The target is bacterial translation initiation factor IF-3, and the binder is a minibinder, a single small protein chain.

Target sequence: MTIKHLRVNHQISAPTVRLVDEAQEQLGIMGLSKALTIAQEKGMDLIEVSPKANPPVCKVMDYGKYIYQLKKAEQKQKKGSKKAEVKGIRLSMRTDVGDMNVKIKKAREFLGEGNSLKVQLMFKGREIVHRELGFEKIRVFRDALLDIGKVDLEPKMQGYMITMMVSPSR

Starting binder sequence: QIILSKDDDISLFEFELEGWGEMWADEIEANPELRAKADEIYRKAGEVLAEMRAGSGAEAFILSTEMEALAYDLQKLLNAQ

Computed backbone of the complex, before any changes:
């Protein structure tokens, strides 16, 4: 893998770019000169992270820090952690008591096997207006796991879903 | 907190993609323009998965940034429905 062909700042030739900030926030599609100005105002670099995209994607970030992120991503993939897998479980506002119990049983099986969980309750359309009911539902799910699991991330809104992370207690 | 492995990254990536597709299936199916944009996202997701399976973490990271940008654009259109 070669990382050294990234264009930075005035090396970028594309007239229009999509700009993303360090926190992954989309700043939109804009002219190159505006993107350069934004990077300069933040005291950072403009990095053409995806030249093949249309328009090319650029990131506002310190160059050395970005290169470090790429190297960490590469090391993580090659190293491959085998300690514990993370299994996904999805709930919805329409999940009834019976479906909930089936998913709790599956969650308990995953934890018993040494896996961690990523539990998501997904809202569709206007359901998000009633997000507190969603929190109540995922907390019922959480509480059913506390004897064998440790909550690494308490239920938290992430976009159109509530996310919780649980690891085995043992 | 949670340590992700190569297999976990792939499994979680597929899980997140499945959830997103499930959330917006009706809206995407009903509108050919949204469907075309969703297909572009799914094609990019395939490229990300291929790099993950090949052990190319840096390239997968770059491609996922592209995919997130496409998803953001489509999500704005979906929210405007």
């Amino acid at each position: 893998m070669t990382i050294k062909h990234l264009r930075v700042n005035h090396q970028i030739s594309a007239p229009t770019v999509r700009l993303v900030d360090e926190a992954q926030e989309q700043l939109g599609i804009m002219g190159l000169s505006k993107a350069l100005t934004i990077a300069q105002e933040k005291g950072m670099d403009l990095i053409e992270v995806s030249p093949k995209a249309n328009p090319p994607v650029c990131k506002v970030m310190d160059y050395g820090k970005y290169i470090y992120q790429l190297k960490k991503a590469e090391q993580k993939q090659k190293k491959g952690s085998k300690k514990a897998e993370v299994k996904g479980i999805r709930l919805s506002m329409r999940t009834d008591v019976g479906d909930m119990n089936v998913k709790i049983k599956k969650a308990r099986e995953f934890l018993g096997e040494g896996n961690s969980l990523k539990v998501q309750l997904m809202f569709k359309g206007r359901e998000i207006v009633h997000r507190e009911l969603g929190f109540e539902k995922i907390r019922v799910f959480r509480d059913a796991l506390l004897d064998i699991g440790k909550v690494d991330l308490e239920p938290k809104m992430q976009g159109y879903m509530i996310t919780m992370m649980v690891s085995p207690s043992r | 907190q949670i340590i992700l492995s190569k297999d976990d990254d792939i499994s979680l990536f597929e899980f997140e993609l499945e959830g997103w597709g499930e959330m917006w299936a009706d809206e995407i199916e009903a509108n050919p323009e949204l469907r075309a944009k969703a297909d572009e996202i799914y094609r990019k997701a395939g490229e990300v998965l291929a790099e993950m399976r090949a052990g190319s973490g840096a390239e997968a990271f770059i491609l996922s940034t592209e995919m997130e940008a496409l998803a953001y654009d489509l999500q704005k259109l979906l929210n405007a429905q």

The structures and the binding effects described here are all computed; none has been measured. "The reference" means the best design so far, beginning with the starting binder.

### Design 1: Phe15Gly

The mutation Phe15Gly, in the binder's first helix, is predicted to weaken binding, so the reference is unchanged. In the reference, Phe15 lies against the target's Gly88, Ile89, Arg90 and Gln120, and its backbone hydrogen-bonds to Arg90. With glycine, the model gives no reliable placement of the binder. A likely reason is the loss of the whole aromatic side chain, which leaves nothing to cover that strand.

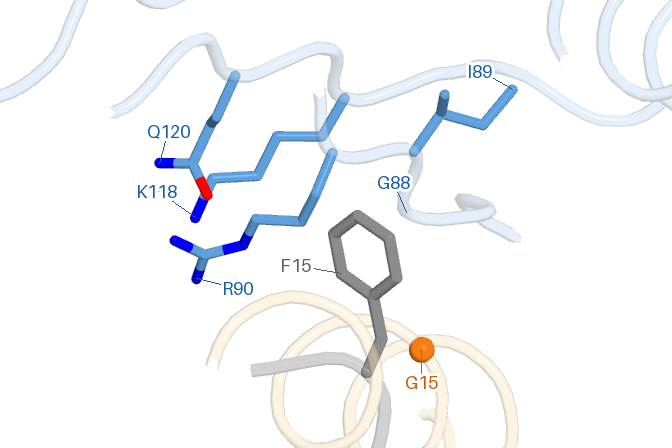
Close-up of Phe15Gly, with the old side chain in gray, the new residue in orange and the target's Gly88, Ile89, Arg90, Lys118 and Gln120 in blue. Only one of the repeated predictions is pictured each time, with dashes for its possible hydrogen bonds; a bond that most other predictions lack is treated as absent in the text.

### Design 2: Leu12Phe/Phe15Leu/Phe61Tyr

Leu12Phe and Phe15Leu in helix 1, together with Phe61Tyr in helix 3, are predicted to be damaging, and the reference stays. Before the change, Leu12 covers the target's Val86 and Lys118, Phe15 covers the neighboring strand, and Phe61 rests on Tyr66, Leu70 and Ala73. The new pose is too uncertain to read contacts from. Three mutations arrive together, so none can be singled out.

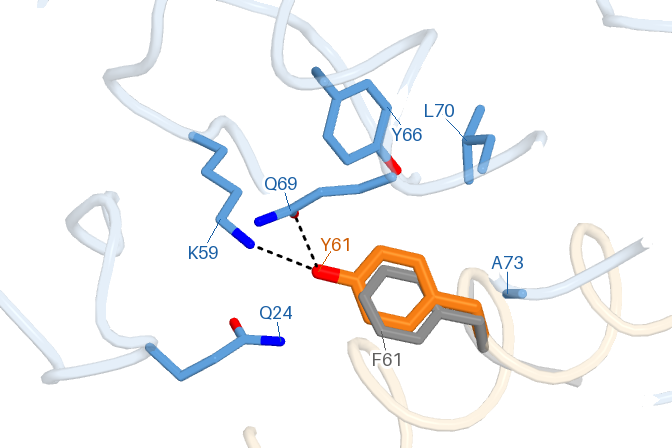
Close-up of Phe61Tyr with the target's Gln24, Lys59, Tyr66, Gln69, Leu70 and Ala73.

### Design 3: Phe61Leu/Asn79Met

With Phe61Leu and Asn79Met, both in helix 3, predicted binding is improved, and this design becomes the reference. Leu61 now contacts the target's Gln69 and Leu70, giving up Tyr66 and Ala73. Met79 only grazes Tyr160, which Asn79 had touched more fully, and the binder's Ile62 loses Leu70. The visible contacts shrink, so they do not explain the gain, nor do they show which mutation brings it.

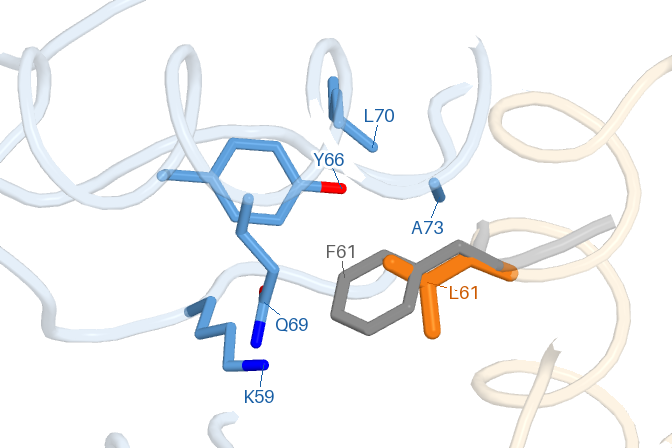
Close-up of Phe61Leu with the target's Lys59, Tyr66, Gln69, Leu70 and Ala73.

### Design 4: Glu16Leu

The single helix 1 mutation Glu16Leu is predicted to strengthen binding by a large margin, and it is carried forward. Glu16 had a salt bridge with the target's Lys118 and a hydrogen bond to Gln120. Leu16 gives up both and rests on Met161 instead. The binder also shifts: its Ile2 reaches Met165, while Ile3 meets Gln69 and forms a backbone hydrogen bond to Lys76. Probably a nonpolar side chain suits the greasy Met161 better than a charged one does.

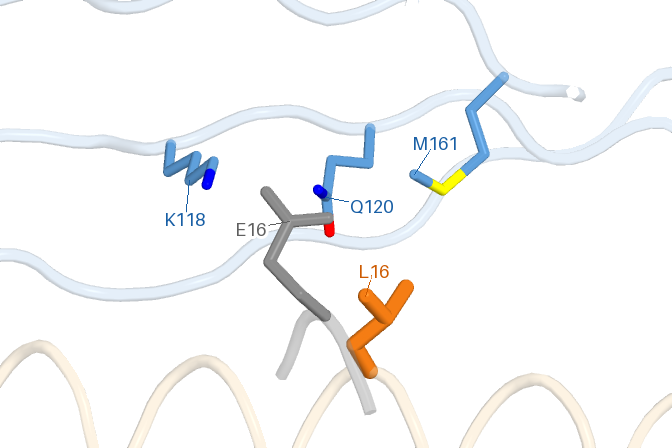
Close-up of Glu16Leu with the target's Lys118, Gln120 and Met161.

### Design 5: Gly19Ala/Glu68Met

Gly19Ala in helix 1 and Glu68Met in helix 3 together make the modelled interaction much weaker, so the reference holds. Gly19 only skims the target's Arg90 and Met122, while Glu68 lies against Gln24. No dependable pose emerges afterward. Methionine lacks the polar group that glutamate can offer Gln24, which may contribute, but the two mutations are not separated.

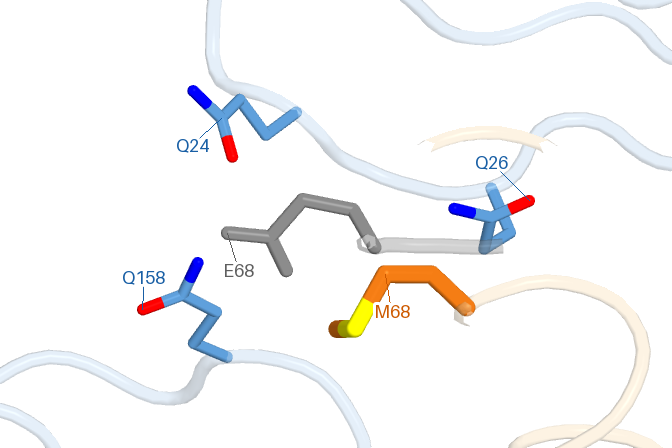
Close-up of Glu68Met, laid onto the earlier design's pose, with the target's Gln24, Gln26 and Gln158.

### Design 6: Asp8Val/Leu61Val/Ala69Tyr

Asp8Val in helix 1, with Leu61Val and Ala69Tyr in helix 3, gives far lower predicted affinity and is not kept. Asp8's side chain had hydrogen-bonded to the backbone of the target's Val86; Val8 has no steady contact. Val61 keeps only Leu70, whereas Tyr69 adds Ala53 and Val57 to the existing contact with Arg18. The binder shifts, and Ile2 and Ile3 lose their contacts. Valine cannot replace aspartate's hydrogen bond, a plausible part of the loss, though the three mutations share the blame.

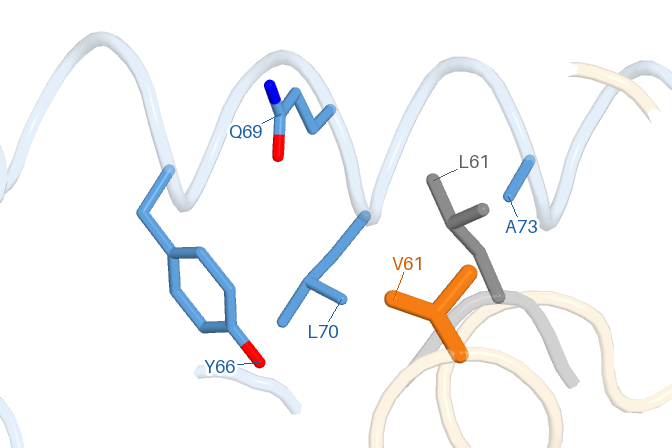
Close-up of Leu61Val with the target's Tyr66, Gln69, Leu70 and Ala73.

### Design 7: Glu27Arg/Gln75Glu

Glu27Arg in helix 1 and Gln75Glu in helix 3 are predicted to be tolerated as a pair: binding is about the same, and the reference remains. Glu27 had a salt bridge with the target's Lys124, which Arg27 loses, as expected when two positive charges meet. Glu75 keeps the side-chain hydrogen bond to the backbone of Tyr160. The binder's Trp20 also loses Met161. The lost salt bridge therefore seems to matter little here, unless the other mutation offsets it.

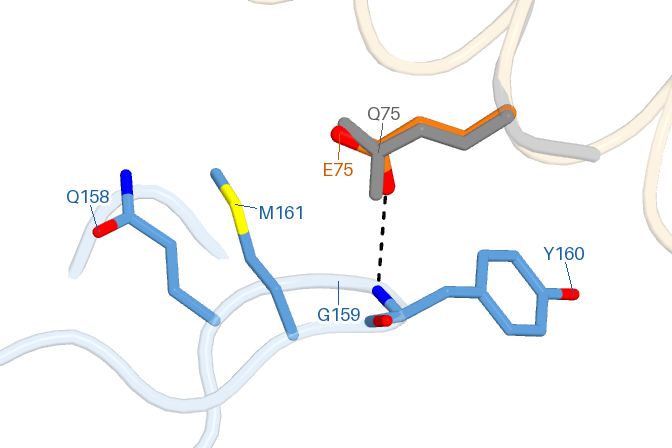
Close-up of Gln75Glu with the target's Gln158, Gly159, Tyr160 and Met161.

### Design 8: Ile3Leu/Lys6Arg

Ile3Leu, in the loop before helix 1, and Lys6Arg, in that helix, are predicted to be strongly damaging together; the reference does not move. Ile3 sits on the target's Gln69 and Ala73 and forms a backbone hydrogen bond to Lys76, while Lys6 only brushes Gln77. The model finds no trustworthy pose for the pair. Both swaps preserve the general chemistry, so the contacts do not explain so large a loss.

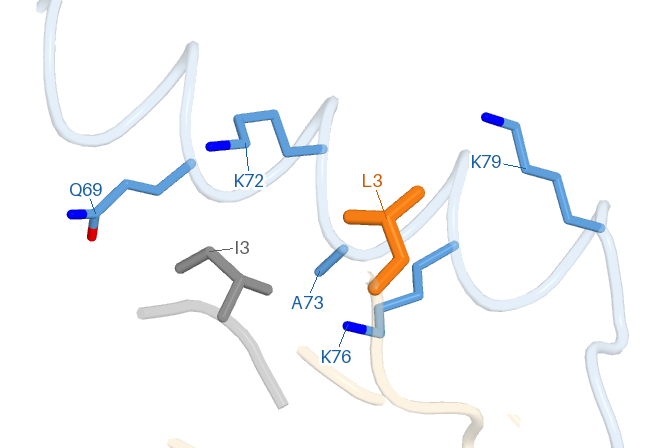
Close-up of Ile3Leu, laid onto the earlier design's pose, with the target's Gln69, Lys72, Ala73, Lys76 and Lys79.

### Design 9: Leu12Val

Trimming helix 1 with Leu12Val gives much reduced predicted binding, and the mutation is dropped. Val12 still touches the target's Val86 and Lys118, just as Leu12 did. The binder shifts, however: Ile2 and Ile3 lose their contacts, while Asp8 gains a salt bridge with Lys118. The shorter side chain may fill the space less well and let the helix settle differently.

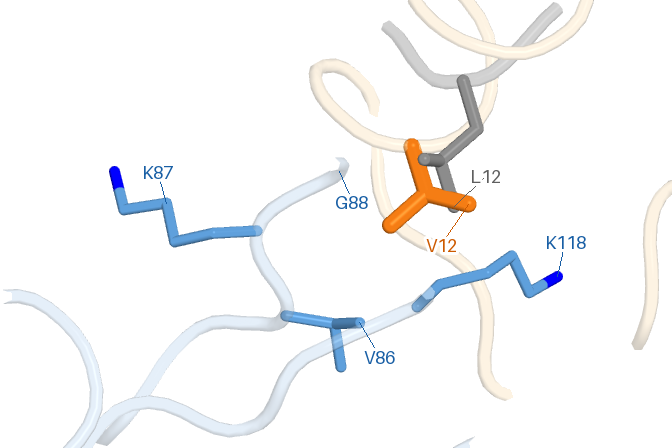
Close-up of Leu12Val with the target's Val86, Lys87, Gly88 and Lys118.

### Design 10: Ala69Val

On its own, the helix 3 mutation Ala69Val is predicted to weaken binding greatly, leaving the reference in place. Val69 keeps Ala69's contact with the target's Arg18 and adds Val57. Yet the pose shifts, and Ile2 and Ile3 again come away from the target. The extra bulk may push the helix slightly, so that a local gain costs contacts elsewhere.

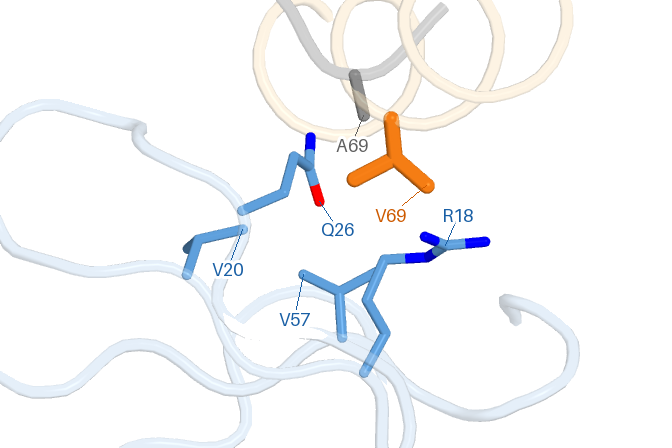
Close-up of Ala69Val with the target's Arg18, Val20, Gln26 and Val57.

### Design 11: Glu59Gln

For Glu59Gln, in helix 3, predicted affinity is far lower, and the reference stands. Glu59's side chain hydrogen-bonds to the backbone of the target's Met1 and lies against that residue; Gln59 has no steady contact. With the shift, Ile2 and Ile3 lose their footing, and the binder's Asp9 comes close to the target's Glu85. Those two negative charges should repel each other, which may add to the loss.

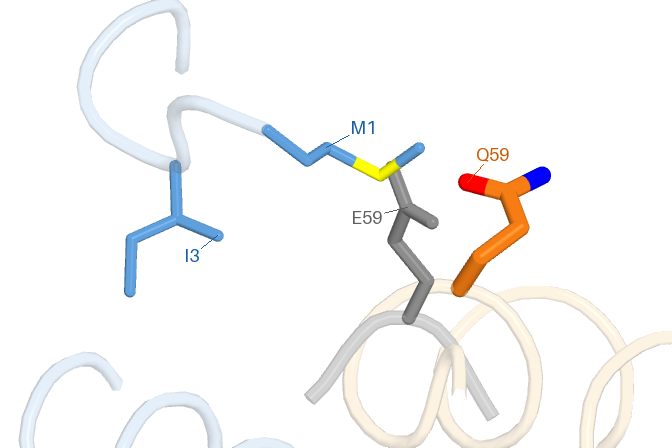
Close-up of Glu59Gln with the target's Met1 and Ile3.

### Design 12: Leu61His

Predicted binding is essentially unchanged by Leu61His in helix 3, so the reference is kept. Leu61 touches the target's Gln69, Leu70 and Ala73; His61 retains Leu70 and Ala73. Histidine is polar but has a flat ring, which probably lets it keep enough contact with these nonpolar neighbors.

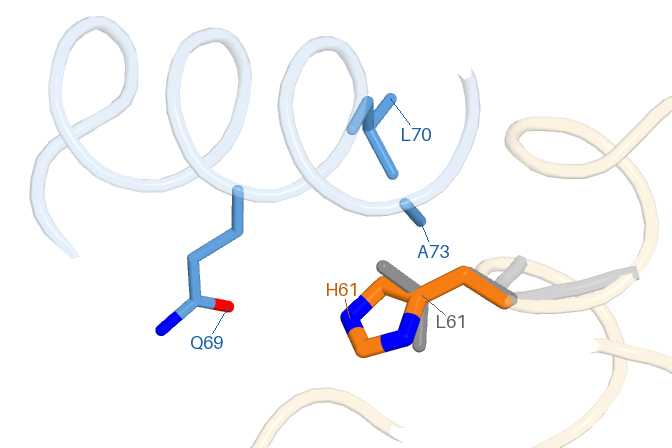
Close-up of Leu61His with the target's Gln69, Leu70 and Ala73.

### Design 13: Leu4Pro/Ala69Asn/Lys76Pro

Leu4Pro in the first loop, with Ala69Asn and Lys76Pro in helix 3, is predicted to be severely damaging and is set aside. Pro4 still lightly touches the target's Val86 and Met165, but Asn69 loses Arg18 and Pro76 loses Tyr160. The pose shifts and Ile3 loses its contacts, although Glu18 gains a salt bridge with Arg90. Proline fits poorly within a helix, so Lys76Pro is a reasonable suspect, but an unproven one.

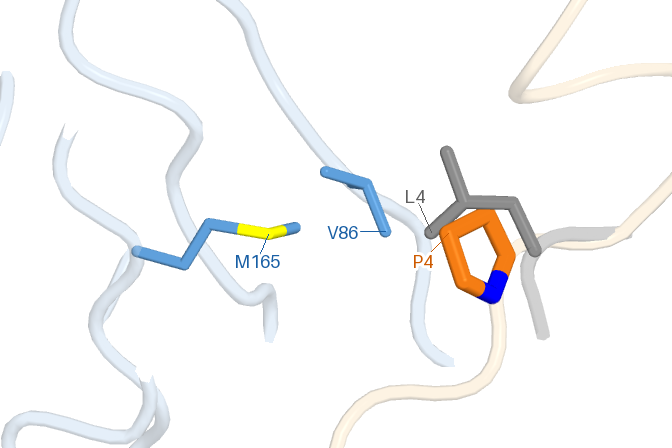
Close-up of Leu4Pro with the target's Val86 and Met165.

### Design 14: Trp20Met/Leu61His/Ala69Val

Trp20Met in helix 1, combined with Leu61His and Ala69Val in helix 3, is predicted to be advantageous and becomes the new reference. Met20 keeps the target's Met122 but gives up Tyr160 and Met161. His61 hydrogen-bonds to Gln69 while still touching Leu70 and Ala73, Val69 contacts Arg18 and Val57, and Ile2 gains Asp152. Ala69Val was damaging alone and Leu61His neutral, so the benefit appears to depend on Trp20Met or on the combination. Perhaps the smaller Met20 makes room for Val69's bulk.

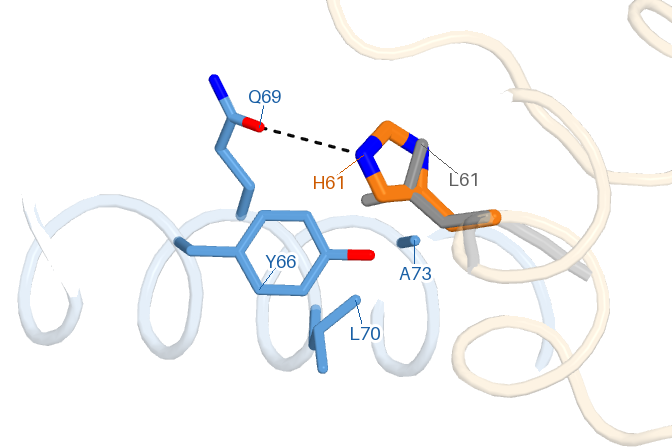
Close-up of Leu61His with the target's Tyr66, Gln69, Leu70 and Ala73.

### Design 15: Leu12Tyr

Enlarging the helix 1 residue with Leu12Tyr is predicted to weaken binding, and the reference is retained. Tyr12 stays on the target's Lys118 and reaches Gln120, but loses Val86; the binder's Gln75 also loses Met161. The larger, more polar side chain probably suits the nonpolar Val86 less well than leucine.

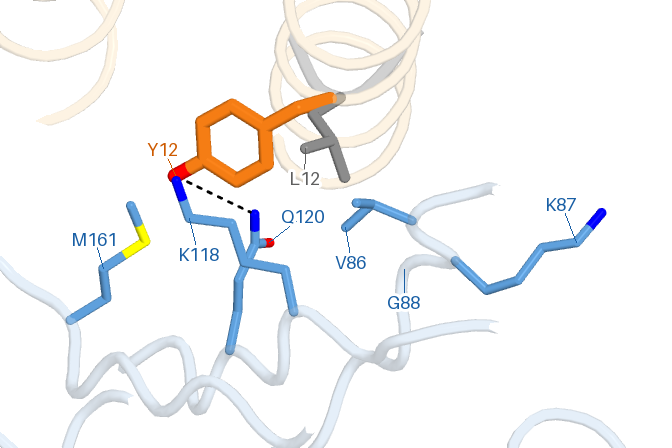
Close-up of Leu12Tyr with the target's Val86, Lys87, Gly88, Lys118, Gln120 and Met161.

### Design 16: Leu4Phe/Ser56Arg

Leu4Phe and Ser56Arg, each in a loop, make the modelled interaction far weaker, so the reference is not replaced. Leu4 lies on the target's Val86, and Ser56 hydrogen-bonds to Glu74. No firm pose is found for the pair. Phenylalanine may be too large for leucine's place, but Ser56Arg could equally be responsible.

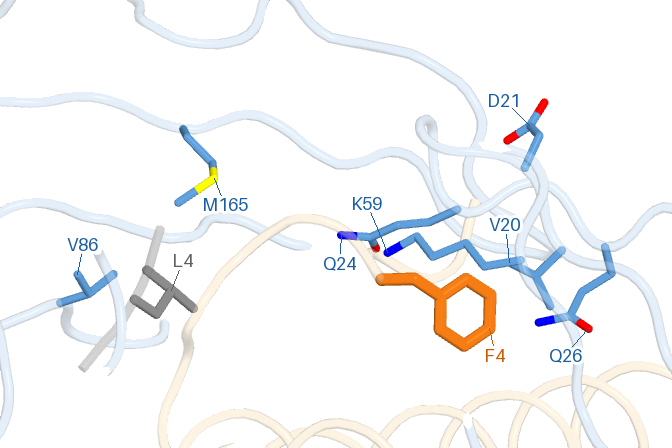
Close-up of Leu4Phe, laid onto the earlier design's pose, with the target's Val20, Asp21, Gln24, Gln26, Lys59, Val86 and Met165.

### The best design

The overall best is design 14, predicted to bind far more strongly than the starting binder. It carries Glu16Leu, Trp20Met, Phe61His, Ala69Val and Asn79Met.

Final binder sequence: QIILSKDDDISLFEFLLEGMGEMWADEIEANPELRAKADEIYRKAGEVLAEMRAGSGAEAHILSTEMEVLAYDLQKLLMAQ

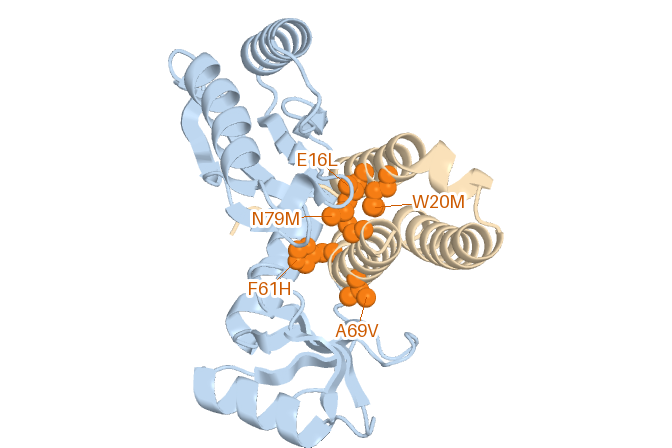
The whole final complex, with the target in pale blue, the binder in pale orange and the side chains that differ from the start as orange spheres.

### What this target wants from a binder

The predictions favor a nonpolar face on helix 1. Leucine is the best residue tried at position 12, against the target's Val86 and Lys118: valine and tyrosine each weaken predicted binding alone. Position 15 needs a substantial side chain beside Gly88, Ile89 and Arg90; phenylalanine serves, and glycine does not. At position 16, leucine against Met161 is strongly favored over glutamate.

Helix 3 needs a mixture. Position 61 accepts leucine or histidine near Gln69, Leu70 and Ala73. Glu59 is worth keeping for its link to Met1. Position 69 depends on its surroundings: valine is damaging alone but accepted alongside Met20 and His61.

The first loop calls for caution. Ile3 and Leu4 touch the target, and every design that alters either is predicted to be worse, though always with other mutations present. The same doubt covers replacing Asp8 or Glu68, or placing proline at position 76. Charge still has a place: in the final model, Glu22 pairs with the target's Arg90 and Asp73 with Arg18, although neither was varied. Above all, avoid judging a mutation by its local contacts alone, because several that keep or add them still shift the whole binder and are predicted to weaken binding.